A phenylalanine on one of the target's helices was the most distinctive residue of this site, an aromatic ring in a neighborhood rich in acidic side chains. The target was a HigA family addiction module antidote protein, and the binder was a nanobody, numbered sequentially along its chain.

Target sequence: MAKRKKLPPVHPGEVLREDYLIPAGVTVNALALALRVPVSRMYDIVNCRRAITPETALRLARHLGTSPEFWLGLQSDYDLEKAQEELEERIQREVQPRERAA

Starting nanobody: QVQLVESGGGLVQAGGSLRLSCAASGSVSNILLTGWYRQAPGKERELVAAILSSNGSTYYADSVKGRFTISRDNAKNTVYLQMNSLKPEDTAVYYCAALIRRSSIQYWGQGTQVTVSS

Folding the sequences together gives this model.
Amino acid sequence: MAKRKKLPPVHPGEVLREDYLIPAGVTVNALALALRVPVSRMYDIVNCRRAITPETALRLARHLGTSPEFWLGLQSDYDLEKAQEELEERIQREVQPRERAA
Amino acid sequence: QVQLVESGGGLVQAGGSLRLSCAASGSVSNILLTGWYRQAPGKERELVAAILSSNGSTYYADSVKGRFTISRDNAKNTVYLQMNSLKPEDTAVYYCAALIRRSSIQYWGQGTQVTVSS
């Protein structure tokens, strides 16, 4: 079996595309118009090149009937996992856990 | 790998309630999102409800909002769908699915039939 490459963290754009747009037959253009956001911004989100901001999360929440925390939680999970990949070894060298009382 | 086992389906009269369970085993710490989907005959599969592992926030389809509740018991690695005020239109096979961290792969259960008679 070929060696596994580390896959990137799941971006919220992937969830929006795979769990909403594709199954519902909704185009990126149609979603952008419904949310009143620029089409290019929506394409960047769906192609996992742009973060879901709080404003976009609020628009998605109203349109799809979610909480904004659903989208922001997915974004926060993505951001944390990306930061772990890039910074965790450096942080472990530079910052020590606080000692606990015995 | 994650295995999902649904239970709790059955026949119920309109206005009744059912609680579906989705028990997860295997690499359960890798689950990012757990969802319930349903598929009625001749229709496409639709997402009904989902719960995010990291913060417990939820998603509901409009057709079930206010009637269905998704919840999670972390000690049992089980996600529930409480279905109240059931309608004949809710008749479908209900599937549990889990989206895995660092993978686009969803794992699916076998499905459980829910039939709501008028």

All structures and binding outcomes here were computed, and none was measured.

At the start, the binder's Leu33, Leu52, Ser57 and Tyr59 lay against that ring, target Phe70. Binder Tyr37 hydrogen-bonded to target Asp19, while the CDR3 loop reached target Glu14 and Glu81. Each mutant was built on the best design so far and compared with it.

## Mutant 1: position 33

The computed call for p.Leu33Val was that binding went down. In CDR1, valine still touched target Phe70, as leucine had. Being shorter and branched nearer the backbone, it may have fitted the ring less well. Leu33 stayed.

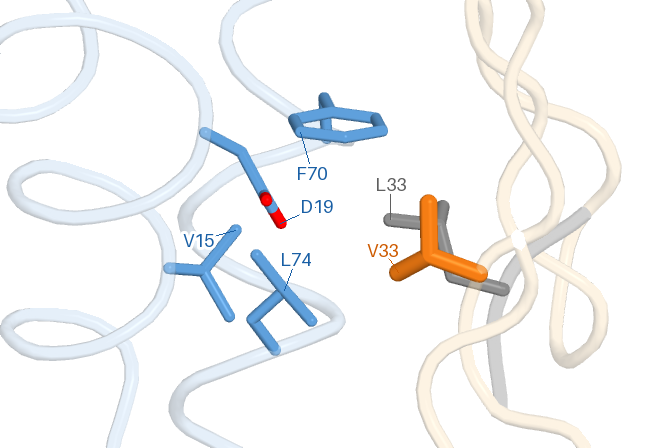
The p.Leu33Val change near target Phe70 and Leu74, with the old side chain gray, the new one orange and target residues blue. These views use one predicted model apiece and draw its polar contacts as dashes; only those that persist from model to model count as bonds in the text.

## Mutant 2: CDR2 and CDR3

Our calculations indicated that p.Ser54Gly + p.Asn55Leu + p.Arg101Leu + p.Ser103Gly strongly disfavored complex formation. Ser54 had hydrogen-bonded to target Asp77 and Asn55 to the backbone of target Glu69. Arg101 had formed a salt bridge with target Glu81, while Ser103 made little contact. The replacements could not supply those polar side-chain bonds, but the complex could not be modelled reliably, and no single change could be blamed. All were discarded.

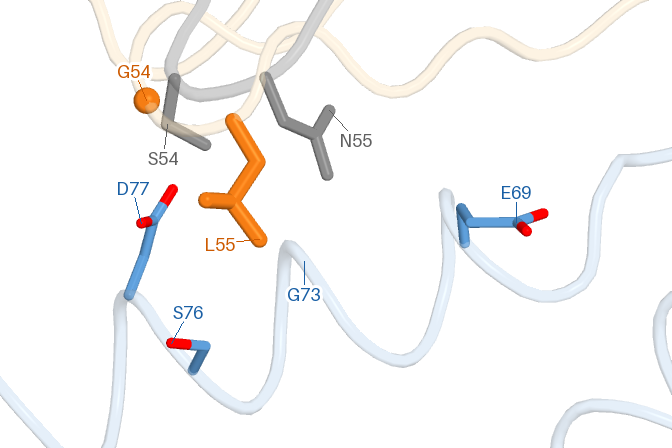
The p.Ser54Gly and p.Asn55Leu changes with target Glu69, Gly73, Ser76 and Asp77.

## Mutant 3: position 102

The p.Arg102His form was predicted to grip the target less tightly. In CDR3, arginine had rested against target Glu81, close to the like charge of target Lys6. With histidine the binder's placement was uncertain, leaving no contacts to explain the loss. Arg102 remained.

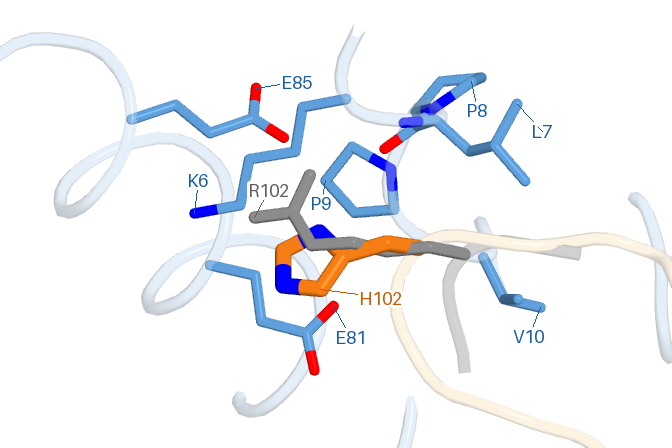
The p.Arg102His change with target Lys6, Pro9, Glu81 and Glu85.

## Mutant 4: position 104

The p.Ser104Arg variant was modelled as a stronger binder. Serine in CDR3 had hydrogen-bonded to target Glu14, whereas arginine lay along that glutamate and formed a salt bridge with it. Greater reach and a complementary charge probably helped. This became the best design so far.

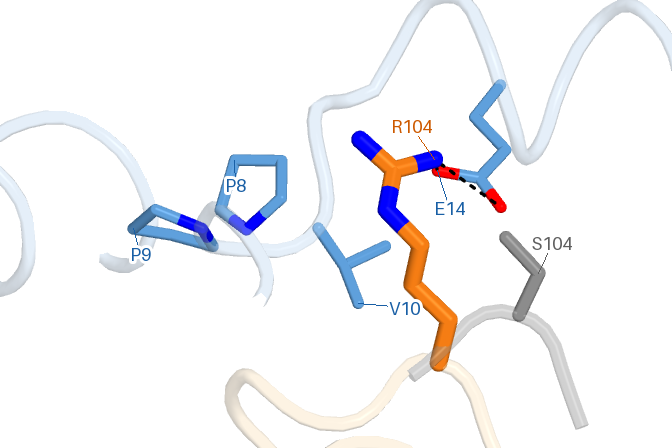
The p.Ser104Arg change with target Pro8, Pro9, Val10 and Glu14.

## Mutant 5: positions 59 and 100

Versus the best design so far, p.Tyr59Trp + p.Ile100Pro was expected to bind better. Tryptophan in CDR2 covered target Thr66 and Phe70, as tyrosine had, and proline in CDR3 only grazed target Val10, like isoleucine before it.

Elsewhere, binder Arg101 gained a backbone-to-backbone hydrogen bond with target Val10, and Leu33 reached target Val15. Binder Arg102 bonded to the backbone of target Leu7 but stopped packing against Glu85. Proline may have shaped the loop, or the larger ring may have fitted better. Both changes were kept, their contributions unresolved.

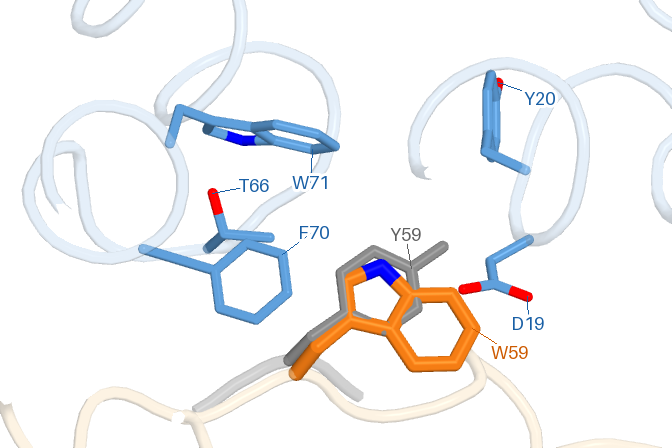
The p.Tyr59Trp change with target Asp19, Tyr20, Thr66, Phe70 and Trp71.

## Mutant 6: position 32

According to the prediction, p.Leu32Tyr made the binder far worse at holding the target. The CDR1 leucine had nestled against target Val10, Leu74 and Asp77. Tyrosine may have been too bulky for that space, although no dependable arrangement emerged to confirm a clash. Leu32 stayed.

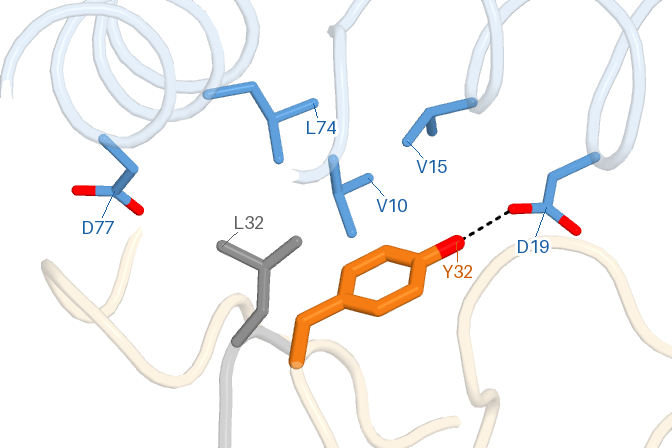
The p.Leu32Tyr change with target Val10, Leu74 and Asp77.

## Mutant 7: position 33

For p.Leu33Val in the updated binder, the computed call was weaker binding. Leucine had spanned target Val15 and Phe70, while valine merely brushed Leu74. Binder Leu52 gained packing against Phe70, apparently without compensating. Side-chain length seemed to matter, and Leu33 was retained.

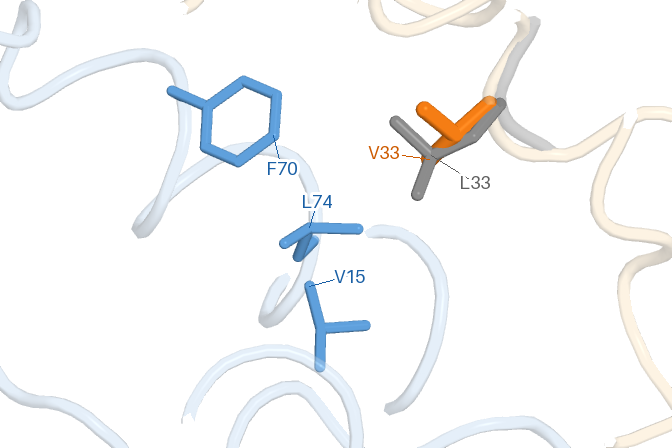
The p.Leu33Val change with target Val15, Phe70 and Leu74.

## Mutant 8: CDR1 and CDR3

Our calculations indicated that p.Val28Ile + p.Asn30Ser + p.Arg101Lys + p.Gln106Arg favored complex formation. CDR1 positions 28 and 30 had no lasting target contact before or after. Lys101 preserved arginine's bonds to target Val10 and Glu81 and also packed against Glu81, while binder Leu33 lost touch with target Val15.

Arg106 formed a salt bridge with target Asp19, where glutamine had made no stable contact. That was a plausible source of the gain, though this mutant did not isolate it. All four changes were carried forward.

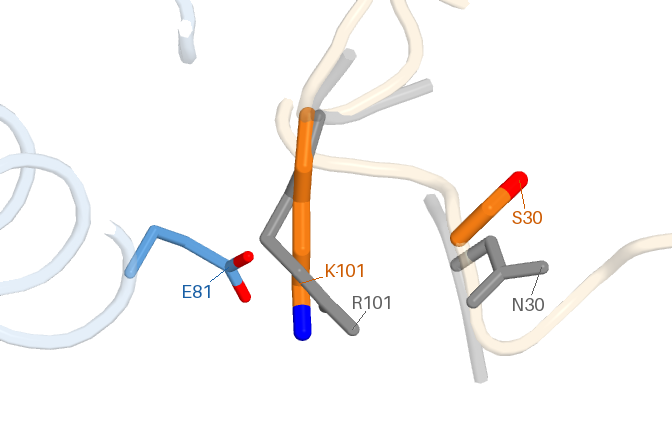
The p.Arg101Lys and p.Asn30Ser changes, shown with target Glu81.

## Mutant 9: position 102

The p.Arg102Leu form was predicted to grip about as tightly. By now arginine had salt bridges to target Glu81 and Glu85 and bonds to the target backbone. Leucine only packed against Pro9 and Glu81, and binder Lys101 also lost its salt bridge. Relief of repulsion from target Lys6 may have offset these losses. Arg102 stayed.

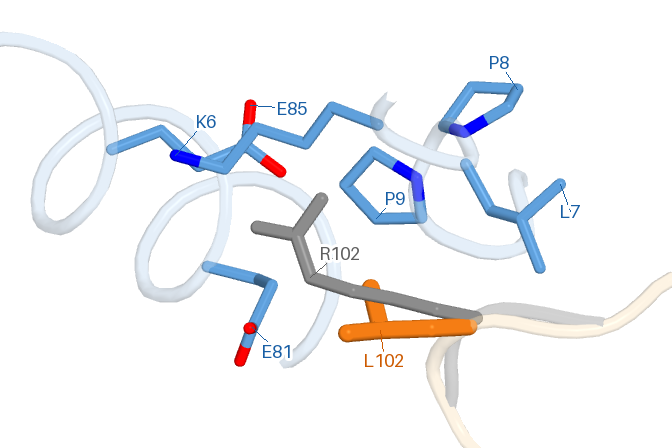
The p.Arg102Leu change with target Lys6, Pro9, Glu81 and Glu85.

## Mutant 10: position 105

The p.Ile105Gly variant was computed to be a stronger binder. Neither residue held a steady contact with the target. Binder Arg102 gained packing against target Leu7 and Pro8, while Lys101 lost its salt bridge to Glu81 and framework Lys65 lost a bond to the backbone of target Leu64. Glycine may have let CDR3 settle differently, but the contacts gave no clear explanation. Gly105 was adopted.

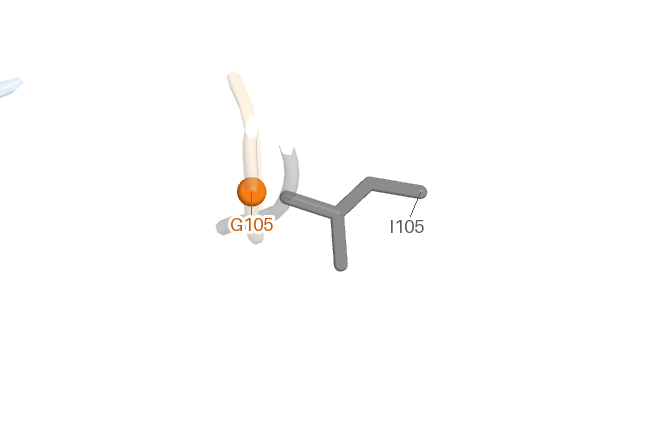
The p.Ile105Gly change, with no target residue close enough to draw.

## Mutant 11: position 102

Against the best design so far, p.Arg102Thr was expected to bind about equally well. Arginine had run along target Lys6 through Pro9 and bridged to Glu81 and Glu85, whereas threonine touched only Leu7. A well-connected side chain could thus contribute little overall, perhaps because its charge also sat near Lys6. Arg102 remained.

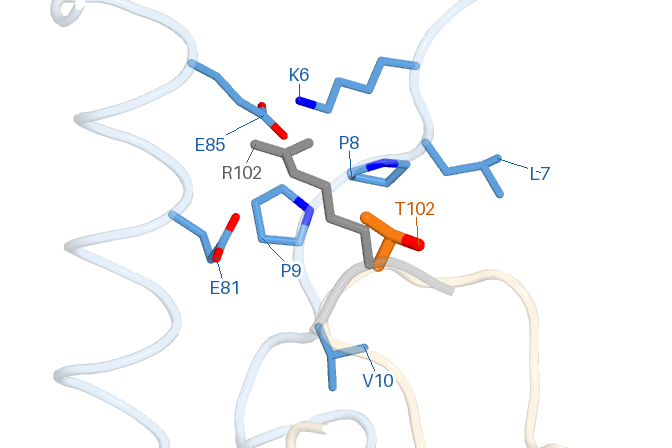
The p.Arg102Thr change with target Lys6, Leu7, Glu81 and Glu85.

## Mutant 12: position 99

In the prediction, p.Leu99Glu left the binder much worse at holding the target. The CDR3 leucine had packed against target Val10, while glutamate put a negative charge beside target Asp19. Binder Tyr37 and Trp59 both lost contact with that aspartate. Repulsion probably disrupted this patch, outweighing a regained salt bridge between binder Arg104 and target Glu14. Leu99 was kept.

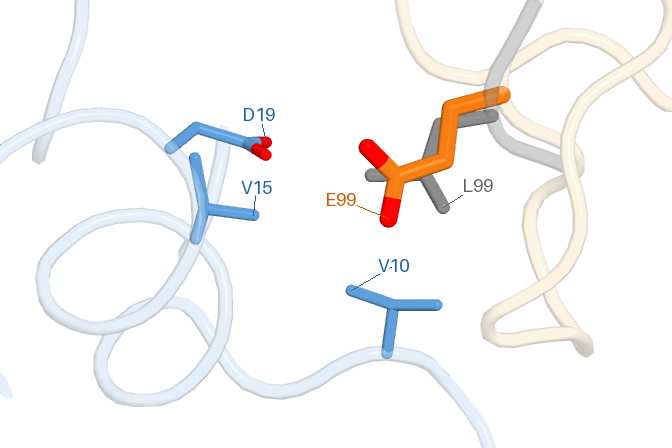
The p.Leu99Glu change with target Val10, Val15 and Asp19.

## Mutant 13: position 106

The computed call for p.Arg106Glu was a steep fall in binding. Reversing this CDR3 charge removed the salt bridge to target Asp19, and glutamate found no stable partner. Binder Tyr37 also let go of Asp19, and Leu52 lost target Phe70. As at position 99, an acid seemed poorly suited to the surroundings of Asp19. Arg106 stayed.

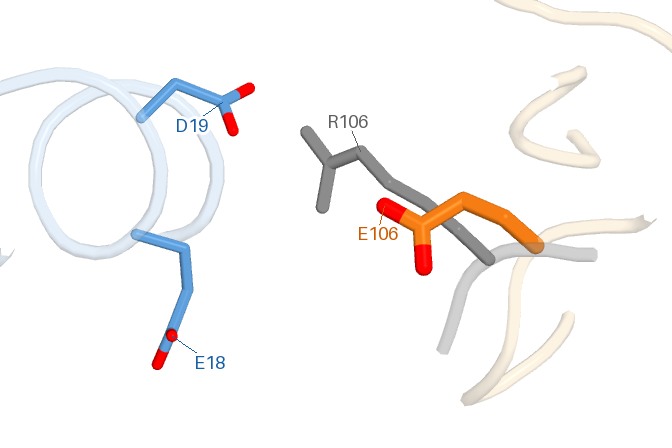
The p.Arg106Glu change with target Glu18 and Asp19.

## Mutant 14: CDR2 and CDR3

Our calculations indicated that p.Ser54Arg + p.Thr58Gln + p.Leu99Tyr + p.Ser103Trp disfavored complex formation. Arg54 replaced a hydrogen bond to target Asp77 with a salt bridge, and position 58 stayed peripheral. Tyr99 traded target Val10 for packing on Val15 and a hydrogen bond to Asp19. Trp103, unlike serine, bonded to target Glu14 and the Pro8 backbone.

Binder Arg106 also reached target Glu18, while Leu52 lost Phe70. The new bonds did not explain the decline, though lost nonpolar packing might have contributed. None of these changes was kept.

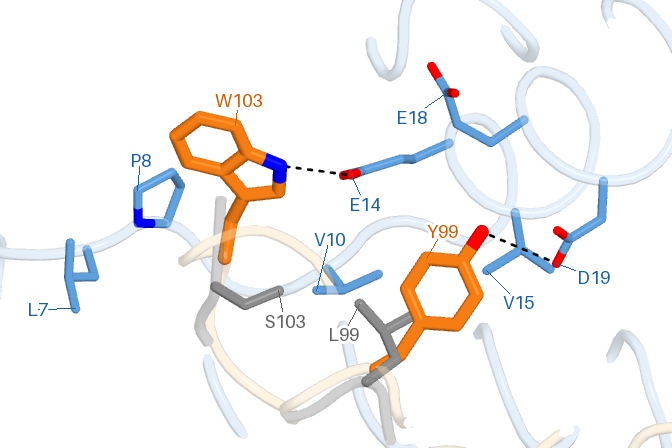
The p.Leu99Tyr and p.Ser103Trp changes with target Pro8, Val10, Glu14, Val15 and Asp19.

## Mutant 15: position 33

The p.Leu33Asn form was predicted to grip far less tightly. Asparagine gave up leucine's packing against target Phe70 and only skimmed Val15 and Leu74. Binder Leu52 lost Phe70 too, and Tyr37 no longer packed against target Asp19. Together with valine, this suggested that the position needed both length and nonpolar character. Leu33 remained.

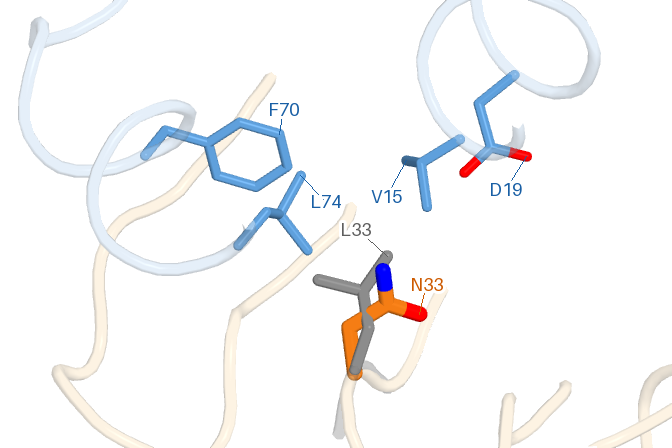
The p.Leu33Asn change with target Val15, Asp19, Phe70 and Leu74.

## Mutant 16: positions 54 and 55

The p.Ser54Ala + p.Asn55Arg variant was modelled as a much weaker binder. Alanine lacked the hydroxyl that had bonded to target Asp77. Arginine lost asparagine's bond to the backbone of target Glu69 and made no lasting contact. Binder Trp59 lost target Trp71, while Leu47 gained Asp19. The small polar pair probably anchored CDR2, though their separate roles were unresolved. Both changes were dropped.

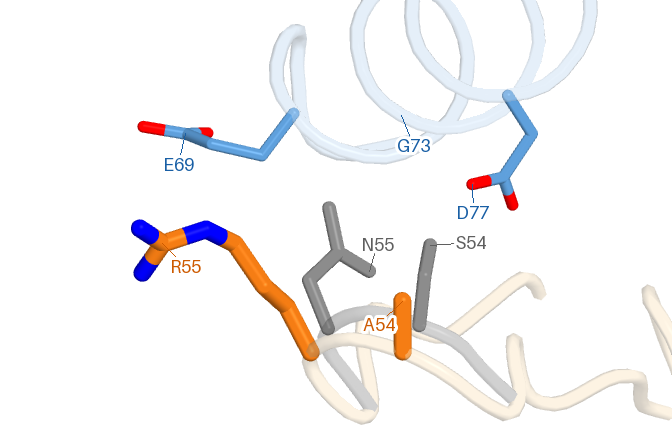
The p.Ser54Ala and p.Asn55Arg changes with target Glu69, Gly73 and Asp77.

## Mutant 17: position 32

Versus the best design so far, p.Leu32Asn was expected to bind about as well. Asparagine lost leucine's packing against target Val10 and Leu74 but hydrogen-bonded to Asp77, and binder Leu33 regained target Val15. Set beside tyrosine, this suggested that size mattered more than polarity here. Leu32 stayed.

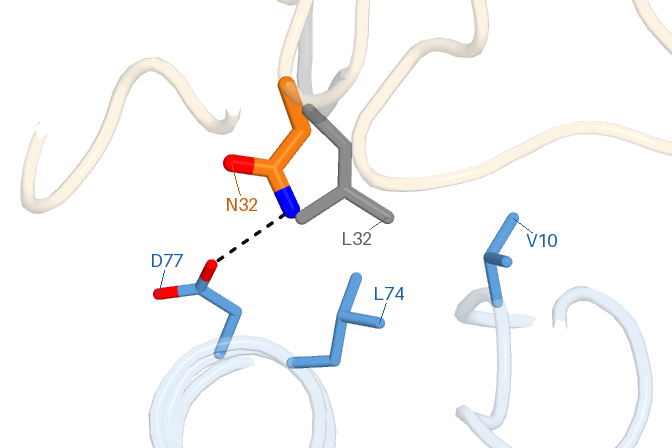
The p.Leu32Asn change with target Val10, Leu74 and Asp77.

## Mutant 18: position 106

According to the prediction, p.Arg106Lys made the binder no better or worse at holding the target. Lysine preserved the salt bridge to target Asp19, and binder Ser57 gained a bond to the backbone of target Phe70. Given the glutamate result, positive charge appeared to matter more than which side chain carried it. Arg106 was retained.

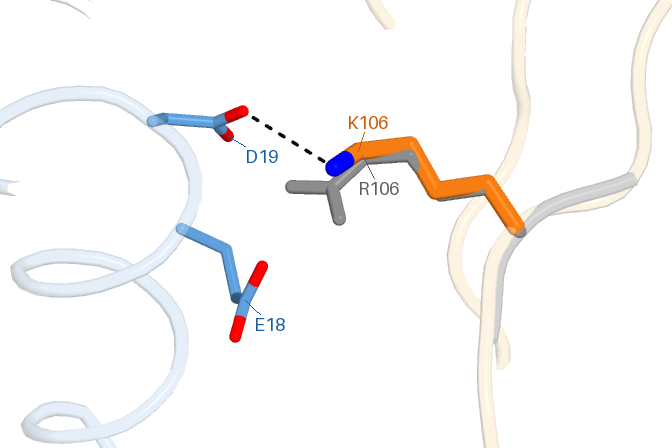
The p.Arg106Lys change with target Glu18 and Asp19.

## What the target wanted

The best design overall was mutant 10, predicted to bind far better than the start, with a confidently modelled interface. It carried p.Val28Ile + p.Asn30Ser + p.Tyr59Trp + p.Ile100Pro + p.Arg101Lys + p.Ser104Arg + p.Ile105Gly + p.Gln106Arg.

Final nanobody: QVQLVESGGGLVQAGGSLRLSCAASGSISSILLTGWYRQAPGKERELVAAILSSNGSTWYADSVKGRFTISRDNAKNTVYLQMNSLKPEDTAVYYCAALPKRSRGRYWGQGTQVTVSS

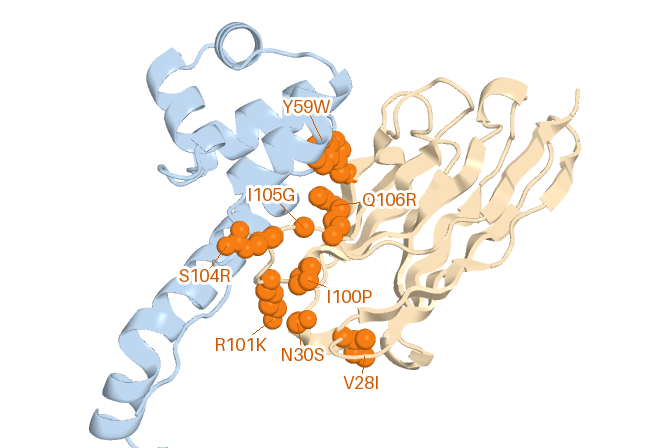
The final complex, with the target pale blue, the binder pale orange and side chains that differ from the start as orange spheres.

The predictions favored nonpolar cover over target Phe70, supplied by binder Leu33, Leu52 and Trp59. Around target Asp19, they favored arginine or lysine at binder position 106, alongside the Tyr37 hydrogen bond and a nonpolar Leu99. They also favored keeping the small polar pair Ser54 and Asn55, facing target Asp77 and the Glu69 backbone.

In CDR3, the preferred design bonded its Lys101 backbone to target Val10 and carried Arg104 and Gly105, although Arg104 ended against target Leu7 rather than Glu14. Position 102 accepted arginine, leucine or threonine, and position 32 accepted leucine or asparagine.

The predictions argued against acids at binder positions 99 and 106, a shorter or polar residue at 33, a bulky ring at 32, histidine at 102, and giving up the Ser54 and Asn55 hydrogen bonds together.